Target, dihydrofolate reductase from an unclassified member of the Bacillus cereus group: MRNWKAIVAMGENRVIGINNTLPWDIPEEKEWFRTKTSKQLLVLGRKTFESITFRNPESKYLVLSKSEKNSEHDSNVQFINSINKLDSINTSKEVWICGGEEIYRQTLTNCSELYLTTIKQSFDGDCYFPDYKEDFIFNEIIFENEHFIIEKYINKNGVNSVEFNS

Starting design, an 81-residue minibinder: MPSSSSSSAAEAAAKRLYRFLEEMGIEGAREIAQELFQQLQGSDDRAEERLRRLARFLYRHRRNGEDKSDIAEELRIILSQ

This is the structural model for those sequences.
């Protein structure tokens, strides 16, 4: 297990996308993502990266692509061809796994924390978040309104050596 | 200390409860938090449900503010289920 953090927004049926887009438009949830991952290292698949409408210049983007074609000229964007390359990245930034489906499939069981937004409805979709309940246990509610809930989960195999002393 | 995931989540929850109770001035904050930690360390099939009820309690009271006498009773109900 790594010290990686996953972040995702999904429907109640675990849909995370349709036709390379989101089936919802919730500005408050988008702002949560931007704020939480601000100035950090974001790991995402090529299709997810290409769907981003705003790039934070203070963040770093590691884009997983089978093609090593390096057509991007922004200094804060780096392409990698394997998730194993992430272990060789030397950074003081937090490492955030941002999707899509294939990236979560490869990385989720190695994440120590999961930040999960659930939109309180189901959607038709072609991309899904993996079934996370075997590997993660609920920890806290970060935010809730009538439309969505943001929760934190901790990996069942993760050990945070936190002593409870009085 | 156990390395199981439910034990780790129980420790985090107990620490959040302890800090909350101290800030509210609730008598016996340490004892209440320790009781919660012990009850959540077991192989109880309802461990996640207890954690969720505690999380909703902490979220509600952090946001809304409430009478301190109701807080203690709600916690005892949560711990007794």
């Amino acid at each position: 297990m790594r010290n990686w953090k996953a972040i995702v927004a999904m429907g109640e049926n675990r849909v995370i996308g349709i036709n390379n887009t989101l089936p919802w438009d919730i500005p408050e949830e988008k702002e949560w993502f931007r704020t939480k991952t601000s100035k950090q290292l974001l790991v995402l698949g090529r299709k997810t990266f290409e769907s981003i409408t705003f790039r934070n210049p203070e963040s770093k983007y590691l884009v997983l692509s089978k093609s090593e074609k390096n057509s991007e000229h922004d200094s804060n964007v780096q392409f990698i061809n394997s998730i194993n390359k992430l272990d060789s990245i030397n950074t003081s930034k937090e490492v955030w796994i941002c999707g899509g489906e294939e990236i979560y499939r490869q990385t989720l069981t190695n994440c120590s924390e999961l930040y999960l937004t659930t939109i309180k409805q189901s959607f038709d979709g072609d991309c899904y978040f993996p079934d996370y309940k075997e590997d993660f246990i609920f920890n806290e509610i970060i935010f809730e309104n009538e439309h969505f809930i943001i929760e934190k989960y901790i990996n069942k195999n993760g050990v945070n050596s936190v002593e409870f002393n009085s | 200390m156990p390395s199981s995931s439910s034990s780790s989540a129980a420790e985090a929850a107990a620490k959040r409860l302890y800090r909350f109770l101290e800030e509210m001035g609730i008598e016996g904050a340490r004892e209440i938090a320790q009781e919660l930690f012990q009850q959540l360390q077991g192989s109880d099939d309802r461990a996640e449900e207890r954690l969720r009820r505690l999380a909703r309690f902490l979220y509600r009271h952090r946001r809304n503010g409430e009478d301190k006498s109701d807080i203690a009773e709600e916690l005892r109900i949560i711990l007794s289920q």

The site lay mainly on strands near the target's C terminus, where hydrophobic I137, F138, I141, F143, I149 and I154 mixed with polar N139 and acidic E140, E144 and E151. A target helix added K156 and V159, and loops added K120 and K133. All structures and binding outcomes here were predicted by computer, not measured. The starting design could not be placed on the target with confidence.

The first variant carried A14->E in helix 1 and E48->R in helix 3, and its predicted affinity fell. Both mutations altered charge, but without a reliable pose no contact could explain the loss.

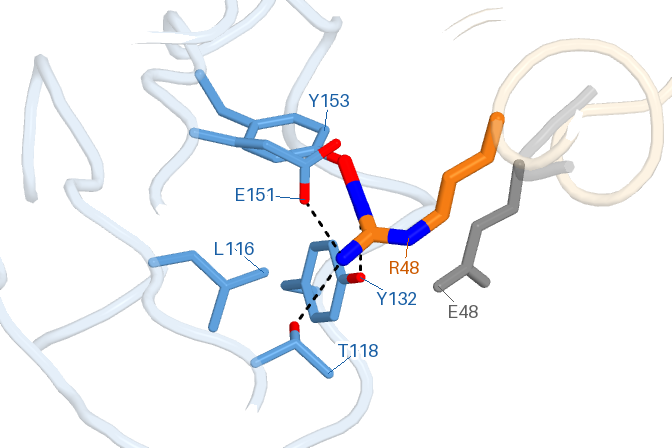
E48->R, with the old binder overlaid on the new pose, the old side chain gray, the new one orange, and target L116, T118, Y132, E151 and Y153 blue. Here and below, any dashes link polar atoms that lie close in one sampled model; some don't hold up in repeat predictions, and the text doesn't count them.

The variant with K15->Y in helix 1 and Y59->G in helix 3 was predicted to bind less strongly than the start. Its placement was uncertain, though glycine may have destabilized the helix.

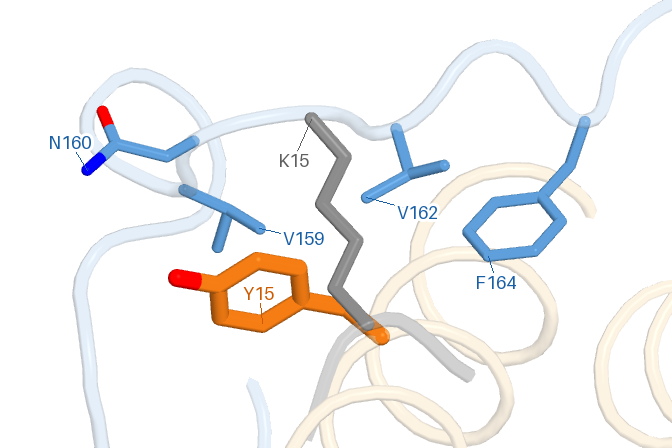
K15->Y with target V159, N160, V162 and F164, the old binder overlaid on the new pose.

Computed affinity after M1->A in the N-terminal loop and R16->Q in helix 1 stood about level with that of the start. No clear binding mode emerged, and neither mutation was kept.

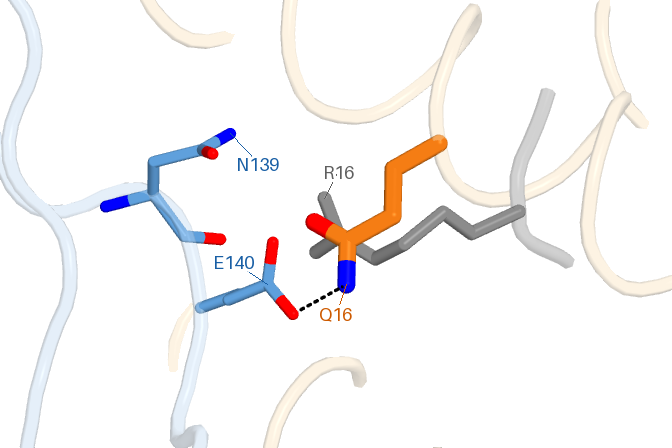
R16->Q with target N139 and E140.

R52->Q and A55->L modified helix 3, and predicted affinity dropped. Removing a charge and adding hydrophobic bulk left the binder's position unresolved.

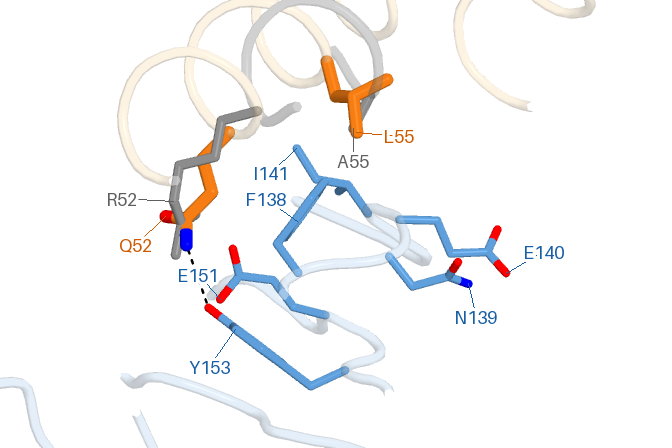
R52->Q and A55->L with target F138, I141, E151 and Y153.

The A14->L, E48->T variant seemed, as modelled, to bind less strongly than the start. There were again no dependable contacts to interpret.

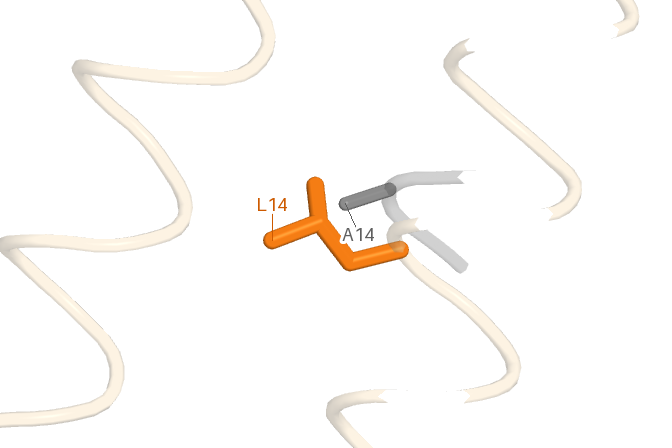
A14->L, the old binder overlaid on the new pose, with no target residue near enough to draw.

Predicted affinity after A9->E in helix 1 and R63->F in helix 3 stood below that of the start. The binder became more negative, but its uncertain placement left the cause open.

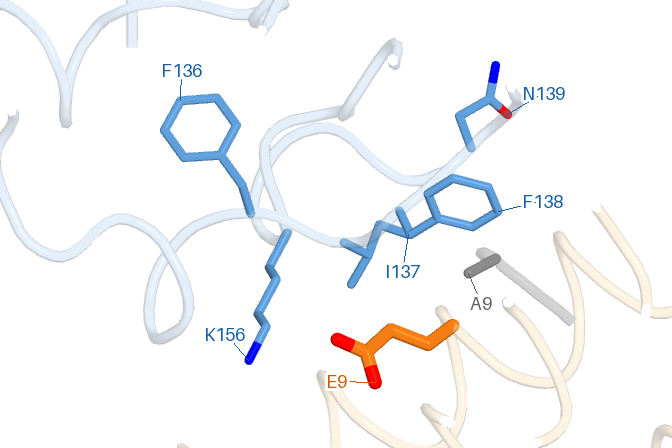
A9->E with target F136, I137, F138, N139 and K156.

Helix 3 was altered through R52->N and R56->Y, and computed affinity declined. Replacing these arginines with neutral side chains produced no convincing pose.

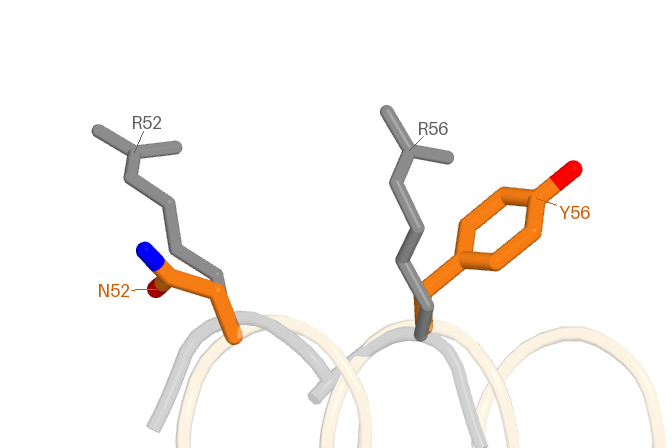
R52->N and R56->Y, the old binder overlaid on the new pose, with no target residue in range.

The variant with Y18->A in helix 1 and R52->M was expected to bind more weakly than the start, which remained the best design so far. It too lacked a trustworthy interface.

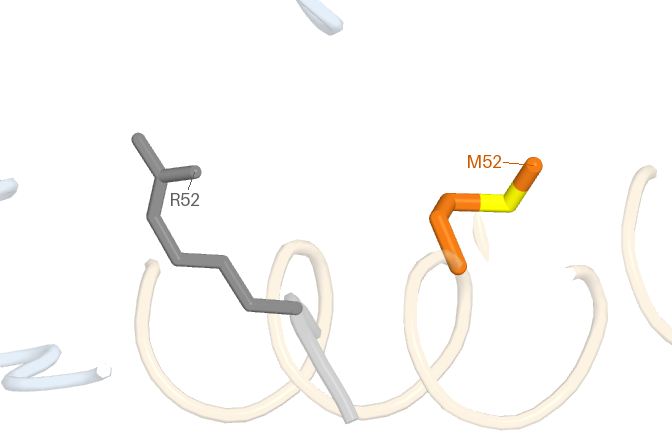
R52->M, the old binder overlaid on the new pose, with no target residue nearby.

Predicted affinity after A12->Y in helix 1 and L51->F in helix 3 stood far above that of the start. The binder now had a defined pose: its Y12 lay against target I137, I154 and V159 and hydrogen-bonded to N139, while its F51 met target F138. The rings plausibly anchored both helices on hydrophobic surface, although their separate contributions were unknown. Both were carried forward.

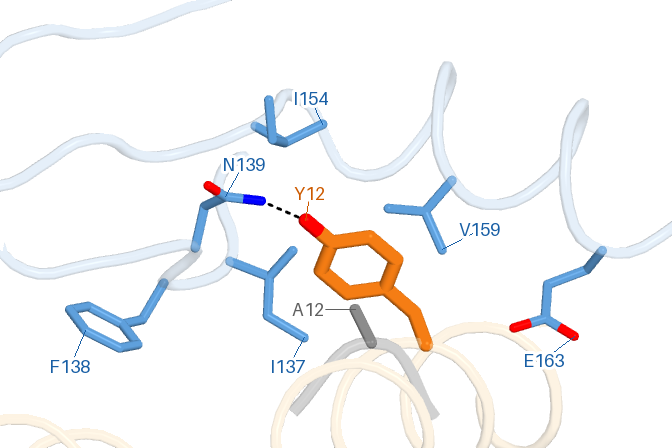
A12->Y with target I137, N139, I154 and V159, the old binder overlaid on the new pose.

Y12->F and R63->K were applied to this design, and modelled affinity fell. Binder F12 still touched target I154 and V159, but lost I137 and the hydrogen bond to N139. The pose shifted, and binder R52 and R56 lost their packing against target E151 and I149, respectively. Neither residue at binder position 63 made a lasting contact, so the missing hydroxyl was the likelier cause.

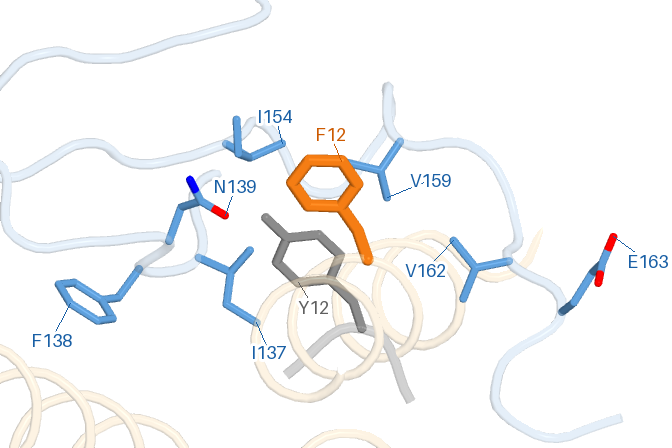
Y12->F with target I137, N139, I154 and V159.

The F51->N, R52->D variant was predicted to bind far less strongly than the best design so far. Both original residues had rested on target F138, and binder R52 had formed a salt bridge with target E151. The defined pose disappeared, perhaps because asparagine covered F138 poorly and aspartate repelled E151.

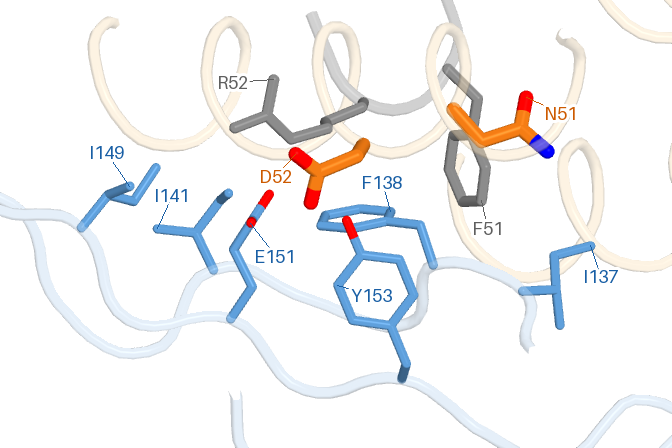
F51->N and R52->D, overlaid on the earlier pose, with target I137, F138, E151 and Y153.

Computed affinity after R16->M and, in helix 2, E35->T stood far below that of the best design so far. Binder R16 had hydrogen-bonded to target N139 and paired with E140, whereas methionine only grazed N139. Binder R52 also lost its packing against target E151. Binder position 35 had no stable contact before or after, pointing to the loss of arginine's polar interactions.

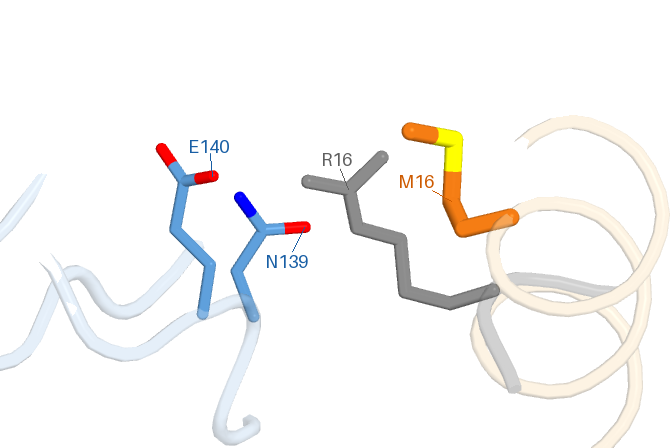
R16->M with target N139 and E140.

With E11->N in helix 1 and F51->A, predicted affinity fell sharply. The binder could no longer be placed reliably. Its E11 had made no persistent contact, so removing the ring from target F138 probably mattered more.

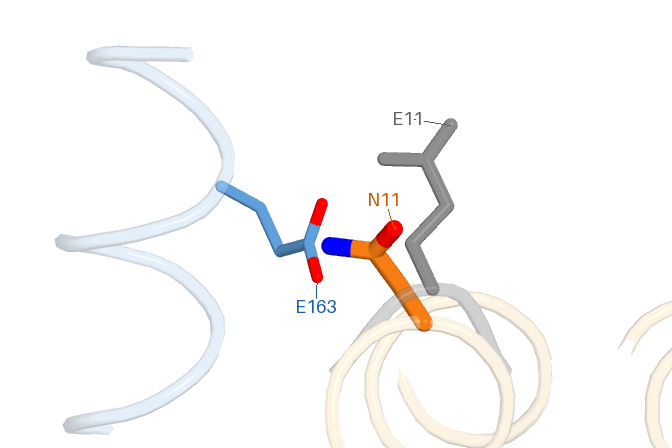
E11->N, overlaid on the earlier pose, with target E163.

The R52->Q, Y59->P variant appeared in the prediction to bind far more weakly than the best design so far. Binder Y59 had covered target I141, F143 and E144 and hydrogen-bonded to the E144 backbone. No reliable pose remained. Proline removed that ring and may have distorted helix 3, while glutamine could not keep the salt bridge to target E151.

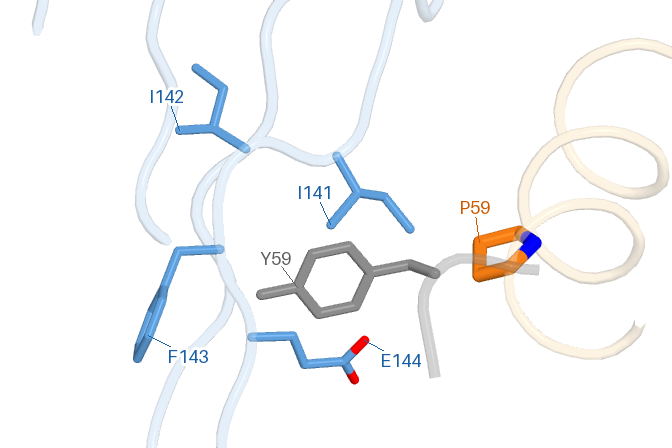
Y59->P with target I141, I142, F143 and E144.

Modelled affinity after A9->L and K15->E, both in helix 1, stood far above that of the best design so far. Alanine had only brushed target I137 and V159, whereas leucine packed against both and K156. Binder E15 reached target V162, where lysine had had no regular partner. Binder E11 and A14 also gained contacts with target V162 and F164, respectively, and binder Y12 hydrogen-bonded to the target F138 backbone. Helix 1 seemed more fully seated, and both mutations were kept.

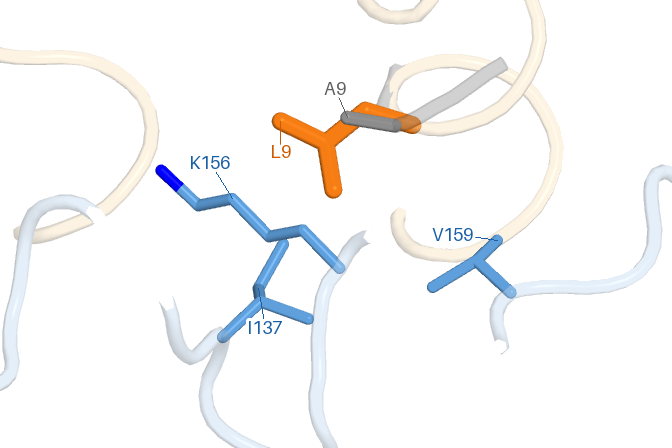
A9->L with target I137, K156 and V159.

The binder was next modified through E48->Y and F51->M, and its predicted affinity dropped steeply. Binder Y48 touched target I137 but gave up the salt bridge to K156, while binder M51 lay against target I137 and F138. Binder A55 gained target I141, but binder Y12 lost target I137 and its backbone hydrogen bond, and binder F20 lost target E140. The new packing apparently could not replace the charge pair and aromatic contact.

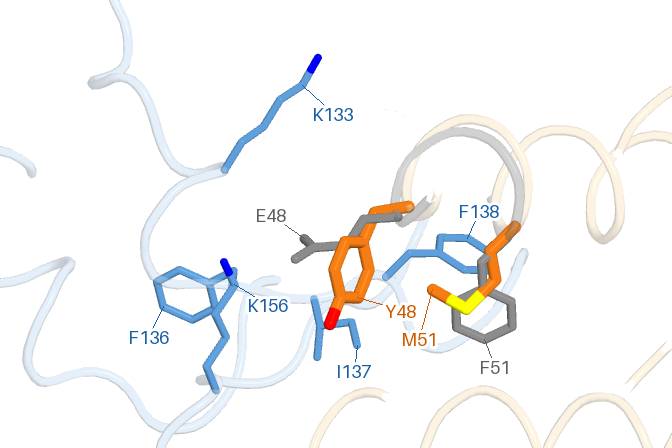
E48->Y and F51->M with target K133, F136, I137, F138 and K156.

The helix 1 variant S8->A, R16->A was computed to bind far less strongly than the best design so far. Binder S8 had only skimmed target V159 and S161, while binder R16 had lain against target N139 and hydrogen-bonded to its backbone. The pose became uncertain, more likely through loss of the arginine.

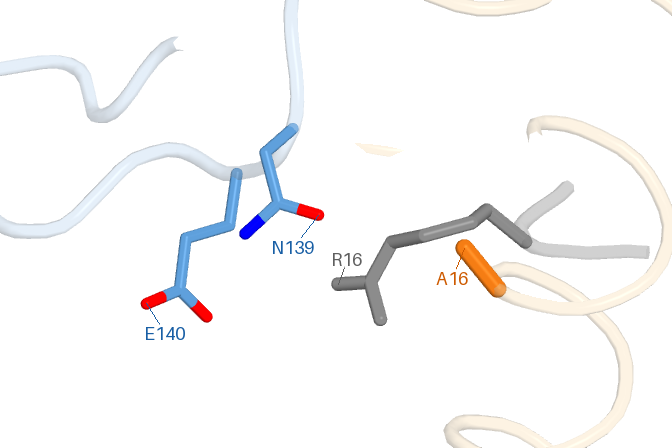
R16->A with target N139 and E140.

Predicted affinity after R19->K in helix 1 and R56->L in helix 3 stood above that of the best design so far. Binder position 19 had no consistent contact either way. Leucine preserved the packing against target I141 and I149 without arginine's positive charge beside target K120. It gave up a salt bridge to target E144, but binder R63 now formed one and also hydrogen-bonded to that residue's backbone. Relief of repulsion may have explained the gain, and both mutations were kept.

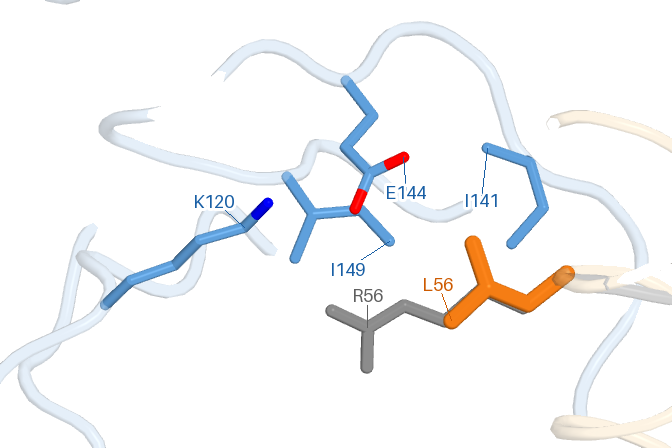
R56->L with target K120, I141, E144 and I149.

The best design overall carried A9->L, A12->Y, K15->E, R19->K, L51->F and R56->L. It had a confidently modelled interface and was predicted to bind far more strongly than the start.

Final design: MPSSSSSSLAEYAAERLYKFLEEMGIEGAREIAQELFQQLQGSDDRAEERFRRLALFLYRHRRNGEDKSDIAEELRIILSQ

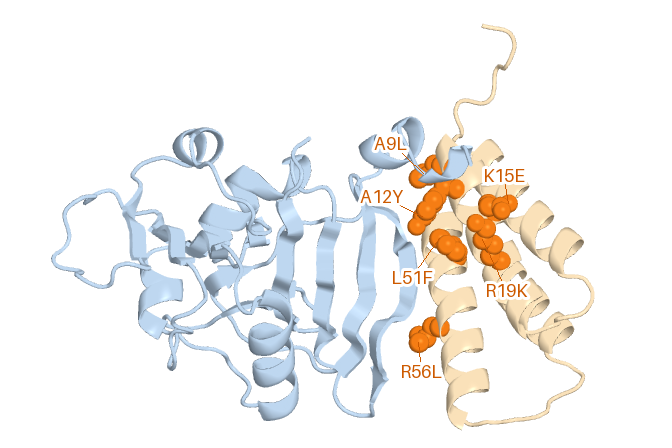
The final complex, with the target pale blue, the binder pale orange and the side chains that differ from the start as orange spheres.

The predictions favored a binder that covered the target's hydrophobic strand residues with helices 1 and 3 and paired with the polar groups around them. On helix 1, this meant leucine at 9 against target I137 and K156, tyrosine at 12 to combine packing with hydrogen bonds, and arginine at 16 for target N139. On helix 3, it meant phenylalanine at 51 on target I137 and F138, leucine at 56 on I141 and I149, and tyrosine at 59 over I141 and F143. Salt bridges joined binder E48 to target K156, binder R52 to target E151, and binder R60 and R63 to target E144.

Because mutations came in pairs, these individual preferences remained inferences. The predictions disfavored variants that removed the binder's hydroxyl at 12, its arginine at 16, its ring at 51 or its matched charges at 48 and 52, or that put glycine or proline at 59. They also suggested avoiding a positive charge at binder position 56, next to target K120.